# A minibinder at the surface of a Salinarimonas substrate-binding protein

A helical phenylalanine, approached by two binder helices, is the most distinctive residue of this site on an ABC transporter substrate-binding protein from Salinarimonas. All structures and binding outcomes described here are computed predictions, and none has been measured experimentally.

Target sequence: MPPRRLVYPALAALAATLALAQPAAAHPHVWVTTKTDIAFDSAGRVSALRHAWTFDEGYTSFLVQGLDANGDGAYSSEELAELAELNATSLADFEYFTYLKADGAGQIFAPPVDYRLTHDGAHATLHFTLPLETPAEAEAALVLEVYDPTFFVSFRMDESDDAVALAGGPEGCAIDVARATEVRLDQFQNLSEAFFEAMTAPDTLGVEIVNRALVACP

Starting minibinder, 69 residues: MTEQQFQKFLELLKRGEPYAKGYMENGETLEKALKMFEPNIQGFALAHDLTEEDVEVLRKEAREKFAAL

Predicted starting complex, target first:
Amino acid sequence: MPPRRLVYPALAALAATLALAQPAAAHPHVWVTTKTDIAFDSAGRVSALRHAWTFDEGYTSFLVQGLDANGDGAYSSEELAELAELNATSLADFEYFTYLKADGAGQIFAPPVDYRLTHDGAHATLHFTLPLETPAEAEAALVLEVYDPTFFVSFRMDESDDAVALAGGPEGCAIDVARATEVRLDQFQNLSEAFFEAMTAPDTLGVEIVNRALVACP
Amino acid sequence: MTEQQFQKFLELLKRGEPYAKGYMENGETLEKALKMFEPNIQGFALAHDLTEEDVEVLRKEAREKFAAL
Repeated sequence: MPPRRLVYPALAALAATLALAQPAAAHPHVWVTTKTDIAFDSAGRVSALRHAWTFDEGYTSFLVQGLDANGDGAYSSEELAELAELNATSLADFEYFTYLKADGAGQIFAPPVDYRLTHDGAHATLHFTLPLETPAEAEAALVLEVYDPTFFVSFRMDESDDAVALAGGPEGCAIDVARATEVRLDQFQNLSEAFFEAMTAPDTLGVEIVNRALVACP
Repeated sequence: MTEQQFQKFLELLKRGEPYAKGYMENGETLEKALKMFEPNIQGFALAHDLTEEDVEVLRKEAREKFAAL
């Protein structure tokens, strides 16, 4: 009868190997699920983006902790409104993590409006509108990307079919959404090379490192 | 501000240290990490009715702690 003890040495060696192969490098610390409406004016130009960003539970707890002066988990609608303004306006320093191209031309946003913060008991959602400084026509395409270039904030589009939606605009517009593959911690350094190539290569369209919405109207 | 309020701020700051450290490990500056934390300072100041002088004390403390990460 072969002794069952021979299995333990193999498992122990495998466990020791895995312990020595620690994952390298930094990883995301904030997770955000996005919904975005692309709003058009009456002339059929894109005029604004309407974001709803839902934070992970850990970041939600941290975000509201400063407002809870007595530690009872209650905060006023006025405190939530002030926090919404603070967070939405501070995003200007990070370009709102939002990149919109109309026929290949990058768009500039005006300061955010209509900001509010909601909380469902586990997750906070930041709602805000980014007006375009100048409403833009797009004869060929709109390309929307929402990402943090440092990957400290991990964005993902909501799983619903309306994660990116149109408000108004010409009839017959189509939306094509490419959802990024989530970065695993053990692949972060390899991602840095692929990410650099994707971001600097003008014709590289097959790399799904960032979430992208393509809108084409007739 | 009271000593109890300052101790509550130090608890909030301790919660923020992993975020600031992770952000800087991803290649960003101390100044950017402090900008990310500024809404938390302002929210705390609002909730505790702190003065602008008090806010500056909180900013100095955050800078000192994040610089040491």

That phenylalanine is target Phe62. Each variant swaps binder residues in the working design, the best design so far, and is compared with it.

## 1. p.Arg15Asn

Binder Arg15, in the first helix, lies against target Phe62 and hydrogen-bonds to Gln65. The swap to asparagine is predicted to improve binding and is carried forward. Asn15 keeps both interactions, while binder Pro39 gains contact with target Ser90. A short, neutral amide seems sufficient here, although the contacts do not clearly explain the gain.

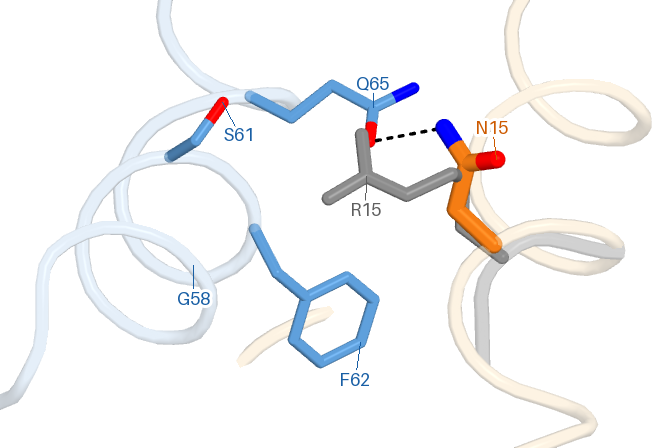
The swap p.Arg15Asn, with the old side chain in gray, the new in orange, and target Gly58, Ser61, Phe62 and Gln65 in blue. Here and below, any dashes link polar atoms that lie close in one sampled model; the text goes by what most predictions agree on, which may be fewer bonds.

## 2. p.Glu28Ile, p.Met36Gln and p.Phe37Leu

Binder loop residue Glu28 touches target Thr150; in the second helix, Met36 meets target Phe94 and Phe152, and Phe37 meets target Phe62. Predicted binding is weaker, so the swaps are dropped. Ile28 now touches target Phe94. Gln36 keeps Phe94 and hydrogen-bonds to the target's Ser90 backbone but loses Phe152, while Leu37 hardly reaches Phe62. Poorer covering of these aromatic rings may outweigh contacts gained elsewhere, though no single swap can be blamed.

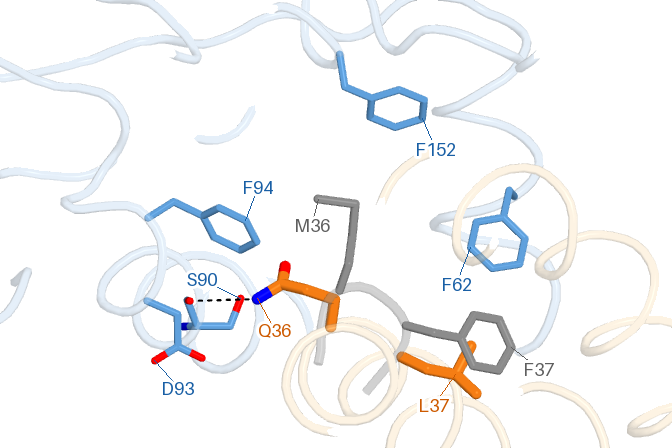
The swaps p.Met36Gln and p.Phe37Leu beside target Phe62, Ser90, Phe94 and Phe152.

## 3. p.Lys35Tyr

Binder Lys35, in the second helix, forms a salt bridge with target Asp93. Tyrosine is predicted to impair binding severely, and lysine stays. The variant cannot be placed reliably on the target, so its contacts are unknown. Losing the charge pair is a plausible cause, as is the ring's bulk.

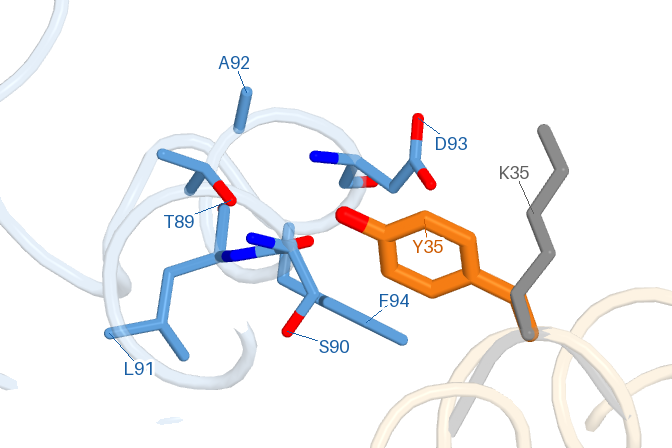
The swap p.Lys35Tyr, laid onto the earlier design's pose, near target Ser90, Asp93 and Phe94.

## 4. p.Lys8Gln, p.Lys35Glu and p.His48Asn

Binder Lys8, in the first helix, hydrogen-bonds to the backbone of target Ala69, a residue that second-helix His48 also touches. Lys35 pairs with target Asp93. This variant is expected to be a much weaker binder and is set aside. Gln8 and Asn48 only graze Ala69, and Glu35 brings a negative charge beside Asp93. Repulsion probably contributes, but its effect cannot be separated from the other losses.

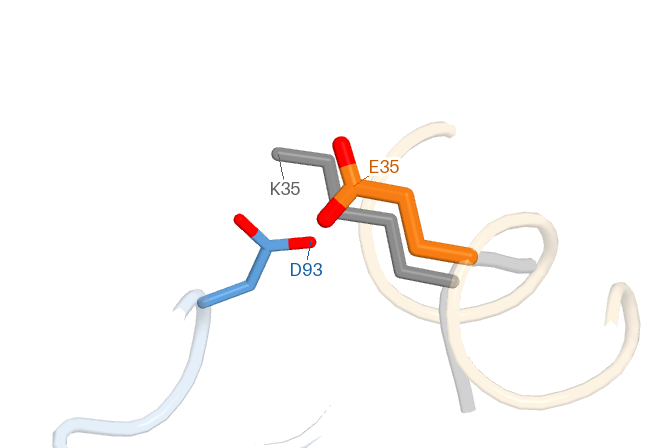
The swap p.Lys35Glu beside target Asp93.

## 5. p.Leu12Thr, p.Lys35Met and p.Phe44Gln

Binder Leu12, in the first helix, rests against target Phe62 and Gln65. In the second, Lys35 pairs with target Asp93 and Phe44 covers target Gly66. Together the swaps make predicted binding far weaker, and none is kept. No dependable pose emerges. Methionine cannot form a salt bridge and the other swaps shrink nonpolar surface, so any of them could be responsible.

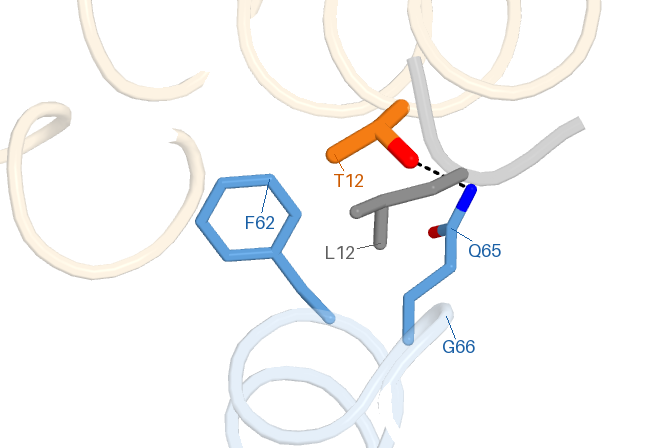
The swap p.Leu12Thr with target Phe62, Gln65 and Gly66.

## 6. p.Tyr19Phe

Binder Tyr19, in the first helix, sits among target His29, Val30, Tyr59, Phe62 and Phe152, and hydrogen-bonds to the Tyr59 backbone. Removing its hydroxyl is predicted to impair binding, so tyrosine stays. Phe19 retains most of the packing but loses the hydrogen bond and His29, while binder Pro39 leaves target Ser90. The hydroxyl probably helps anchor the ring.

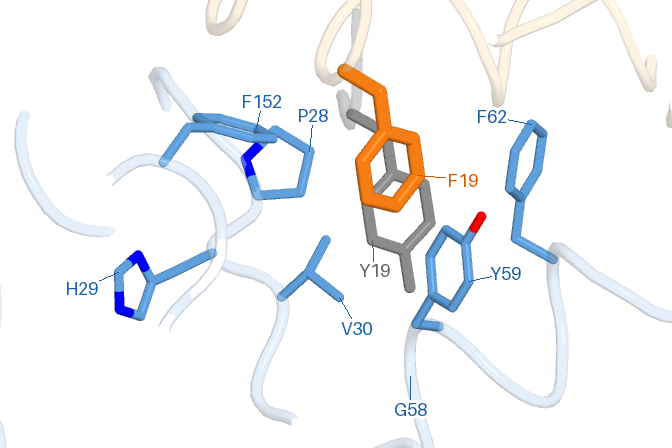
The swap p.Tyr19Phe among target His29, Val30, Tyr59, Phe62 and Phe152.

## 7. p.Leu12Arg

Arginine replaces binder Leu12, which contacts target Phe62 and Gln65. Predicted binding is much weaker, and the working design is unchanged. Arg12 still reaches Gln65 but no longer Phe62. A compact hydrocarbon side chain likely suits that ring better than a long, charged one that favors water.

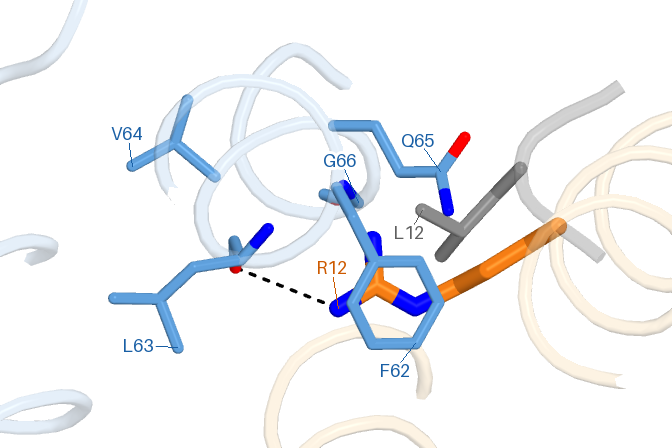
The swap p.Leu12Arg near target Phe62, Gln65 and Gly66.

## 8. p.Tyr19Leu

Leucine replaces binder Tyr19, which lies in the target's aromatic cluster and bonds to its Tyr59 backbone. A far weaker binder is expected, and the swap is discarded. Leu19 touches target Tyr59, Phe62 and Phe152 but loses His29, Val30 and the hydrogen bond. Set beside the milder effect of phenylalanine, this suggests that ring and hydroxyl both contribute.

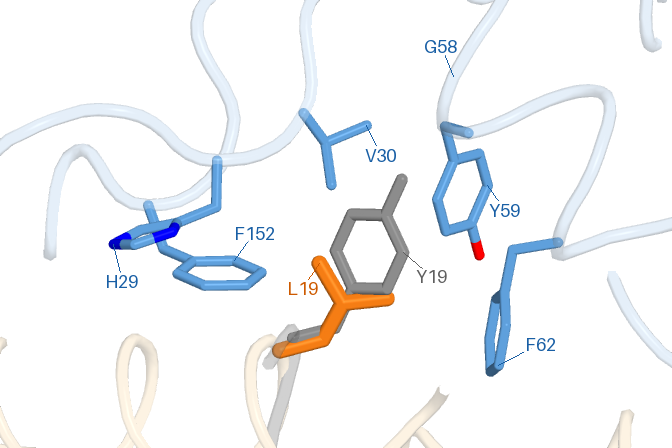
The swap p.Tyr19Leu among target His29, Val30, Tyr59, Phe62 and Phe152.

## 9. p.Lys8Arg, p.Glu17Met and p.Pro18Gly

In the binder's first helix, Lys8 bonds to the target's Ala69 backbone, Glu17 has no lasting contact, and Pro18 brushes target His29. The combination is predicted to improve binding and joins the working design. Arg8 keeps the hydrogen bond and adds contact with target Asn70; Met17 and Gly18 have no steady target partners. Arginine's reach may help, as may removing a proline from a helix, but neither effect is isolated.

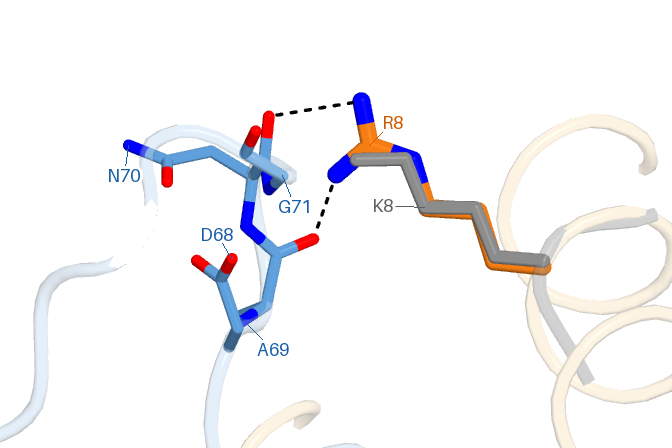
The swap p.Lys8Arg beside target Asp68, Ala69, Asn70 and Gly71.

## 10. p.Lys60Glu

Binder Lys60, in the third helix, makes no persistent target contact. Reversing its charge leaves predicted binding about the same, and lysine is retained. Glu60 also stays clear of the target, which probably explains the indifference.

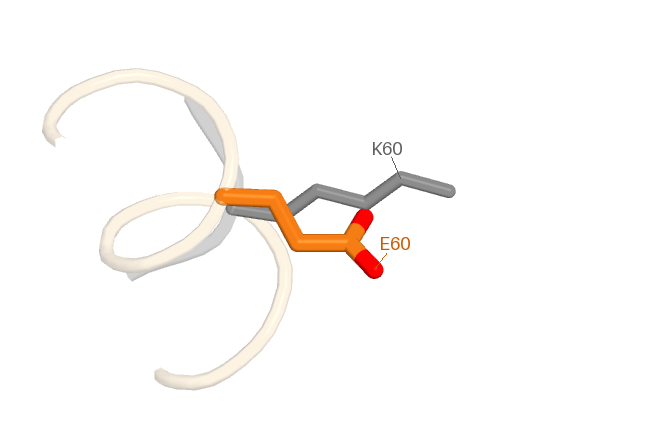
The swap p.Lys60Glu, with no target residue near enough to draw.

## 11. p.Tyr23His, p.Phe37Pro and p.Pro39Gly

Binder Tyr23, in the first helix, contacts target Phe94 and Phe152. In the second, Phe37 meets target Phe62, and Pro39 meets target Leu86, Asn87 and Ser90. These swaps are predicted to impair binding greatly and are abandoned. The complex is too uncertain for contacts to be read. Reduced aromatic packing or a disturbed second helix could be the cause.

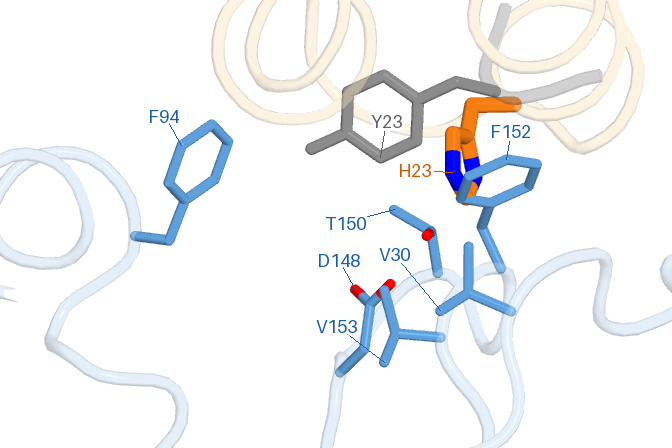
The swap p.Tyr23His, laid onto the earlier design's pose, near target Phe94, Thr150 and Phe152.

## 12. p.Asp49Lys

Binder Asp49 occupies a loop after the second helix, without a steady target partner. With lysine, predicted binding is essentially unchanged, so aspartate stays. Lys49 finds no partner either, suggesting that charge matters little here.

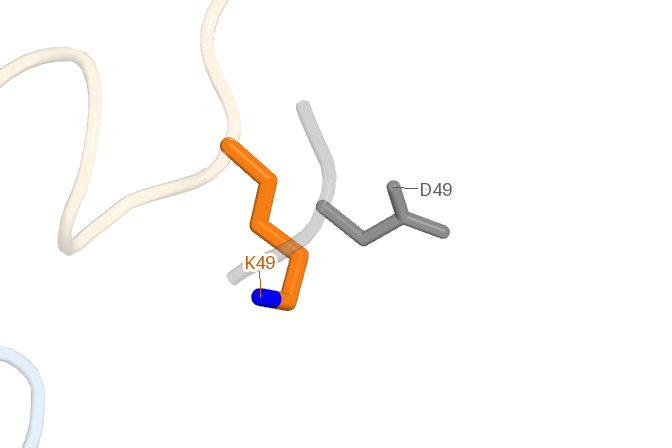
The swap p.Asp49Lys, with no target residue close enough to show.

## 13. p.Glu28Gly

This swap removes the side chain of binder Glu28, the loop residue resting against target Thr150. The variant is expected to be a stronger binder and becomes the working design. Gly28 scarcely meets Thr150, and binder Tyr23 loses target Phe94, so contacts do not explain the gain. Glycine might relax the loop, or the removed charge might have been unfavorable.

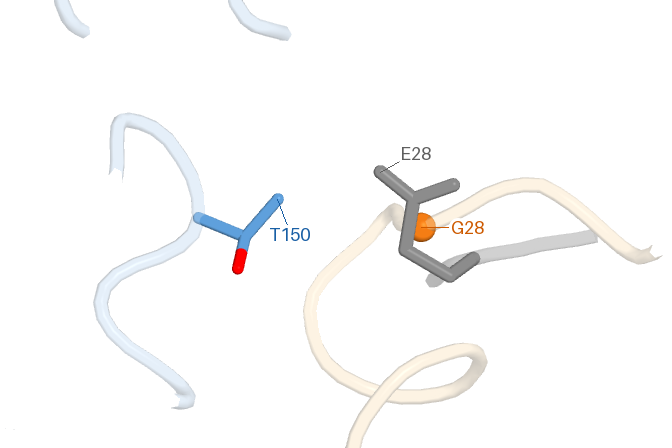
The swap p.Glu28Gly beside target Thr150.

## 14. p.His48Arg

Binder His48 ends the second helix against target Ala69. Arginine makes little difference to predicted binding and is not adopted. Arg48 keeps that contact and adds a hydrogen bond to the target's Gly66 backbone. The cost of ordering a flexible side chain may cancel the benefit.

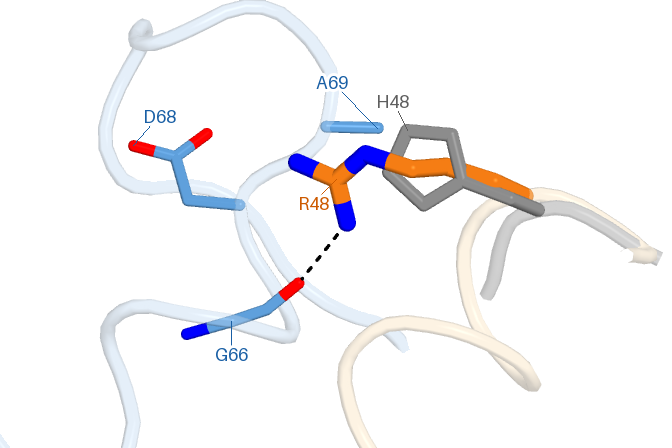
The swap p.His48Arg with target Gly66, Asp68 and Ala69.

## 15. p.Gly16Met

Binder Gly16, in the first helix, only skims target Phe62. The methionine variant is expected to bind about equally well, and glycine remains. Met16 settles against Phe62 and binder Phe37 gains target Phe152. However, binder Tyr19 loses its hydrogen bond and binder Asn26 loses Phe152, so the changes may offset one another.

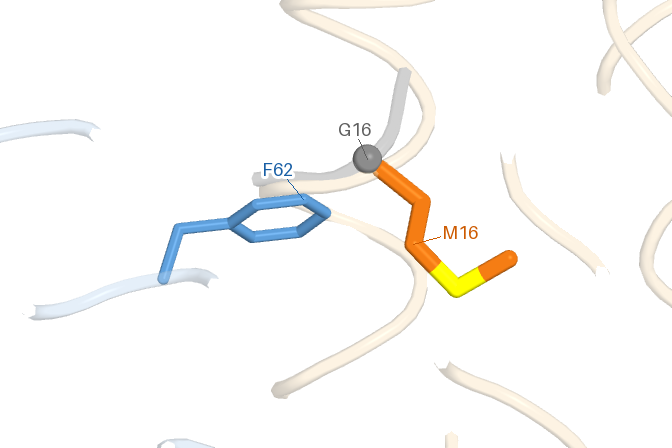
The swap p.Gly16Met beside target Phe62.

## 16. p.Met24Tyr

Binder Met24, late in the first helix, has no stable target contact. Predicted binding holds level with tyrosine, which is not kept. Tyr24 likewise remains unengaged. Binder Tyr19 gains target His29 and binder Asn26 bonds to the target's Phe151 backbone, apparently with little net effect.

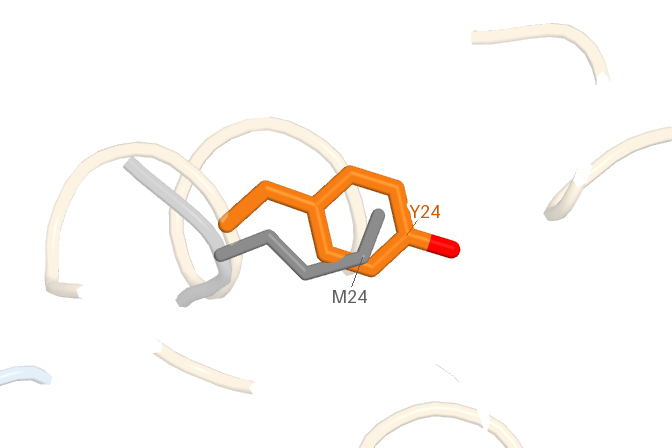
The swap p.Met24Tyr, with no target residue within drawing range.

## 17. p.Gln42Ile

Binder Gln42, in the second helix, leans on target Leu86. Isoleucine is predicted neither to improve nor to impair binding appreciably, and glutamine stays. Ile42 touches the same leucine, suggesting that this contact accepts polar and nonpolar side chains alike.

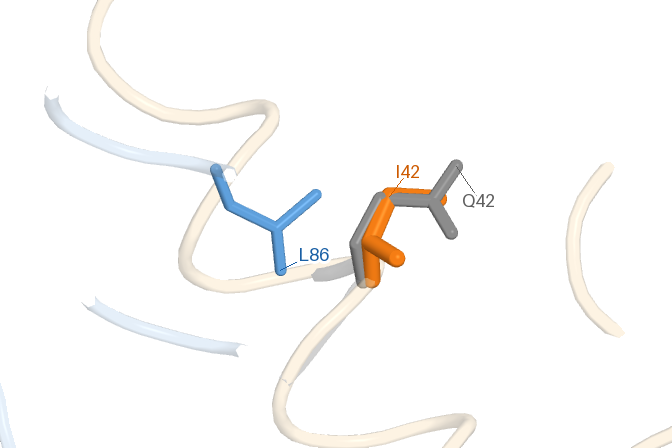
The swap p.Gln42Ile beside target Leu86.

## 18. p.Asn15Arg

Binder Asn15, which touches target Phe62 and bonds to Gln65, reverts to the original arginine. Predicted binding is comparable, and asparagine is retained. Arg15 keeps both interactions and adds hydrogen bonds to target Ser61 and the Gly58 backbone. Elsewhere, binder Tyr19 loses its hydrogen bond and binder Asn26 changes partners, perhaps offsetting the additions. Asparagine's earlier advantage may therefore depend on the surrounding sequence.

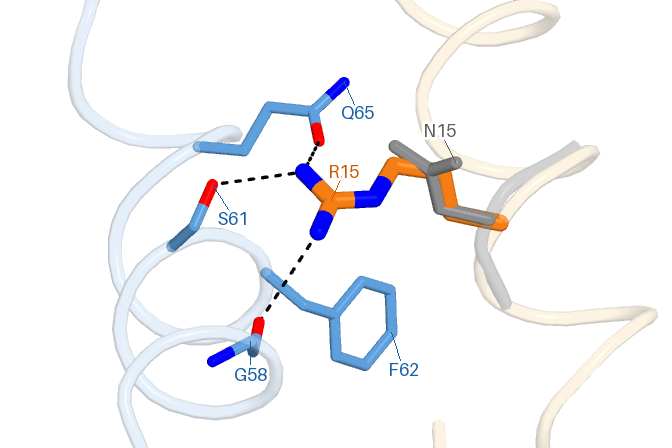
The swap p.Asn15Arg with target Gly58, Ser61, Phe62 and Gln65.

## The final design and the target's preferences

The best design overall is variant 13: MTEQQFQRFLELLKNGMGYAKGYMENGGTLEKALKMFEPNIQGFALAHDLTEEDVEVLRKEAREKFAAL

It carries p.Lys8Arg, p.Arg15Asn, p.Glu17Met, p.Pro18Gly and p.Glu28Gly. Its predicted binding is far stronger than that of the starting design, and its interface is modelled with confidence.

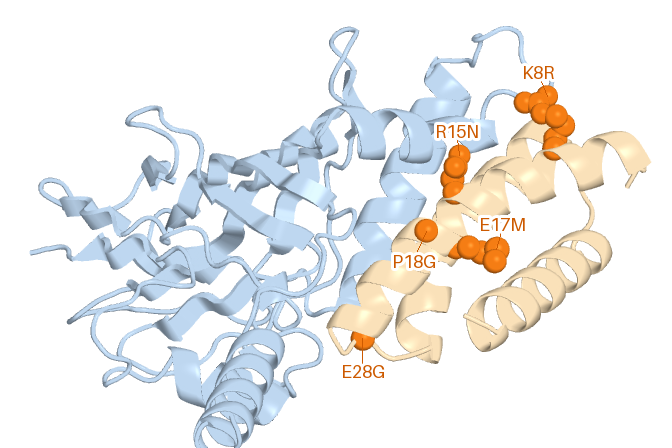
The whole final complex, with the target pale blue, the binder pale orange, and side chains that differ from the start as orange spheres.

The predictions favor a nonpolar core around target Phe62 and Phe152, secured by specific polar interactions. Single swaps support three binder residues most clearly: leucine at 12 against Phe62, tyrosine at 19 with both ring and hydroxyl, and positively charged lysine at 35 opposite target Asp93. Binder Tyr23, Met36, Phe37, Pro39 and Phe44 extend the packing, although the evidence for keeping them comes only from combined swaps.

Around this core, the predictions favor glycine at binder position 28, and Arg8, Met17 and Gly18 as a group. Position 15 accepts asparagine or arginine in the final setting, while the swaps tried at 16, 24, 42, 48, 49 and 60 change little, even where they add contacts. The predictions argue against putting a charged side chain like arginine at 12, trimming the tyrosine at 19, or giving up the positive charge at 35.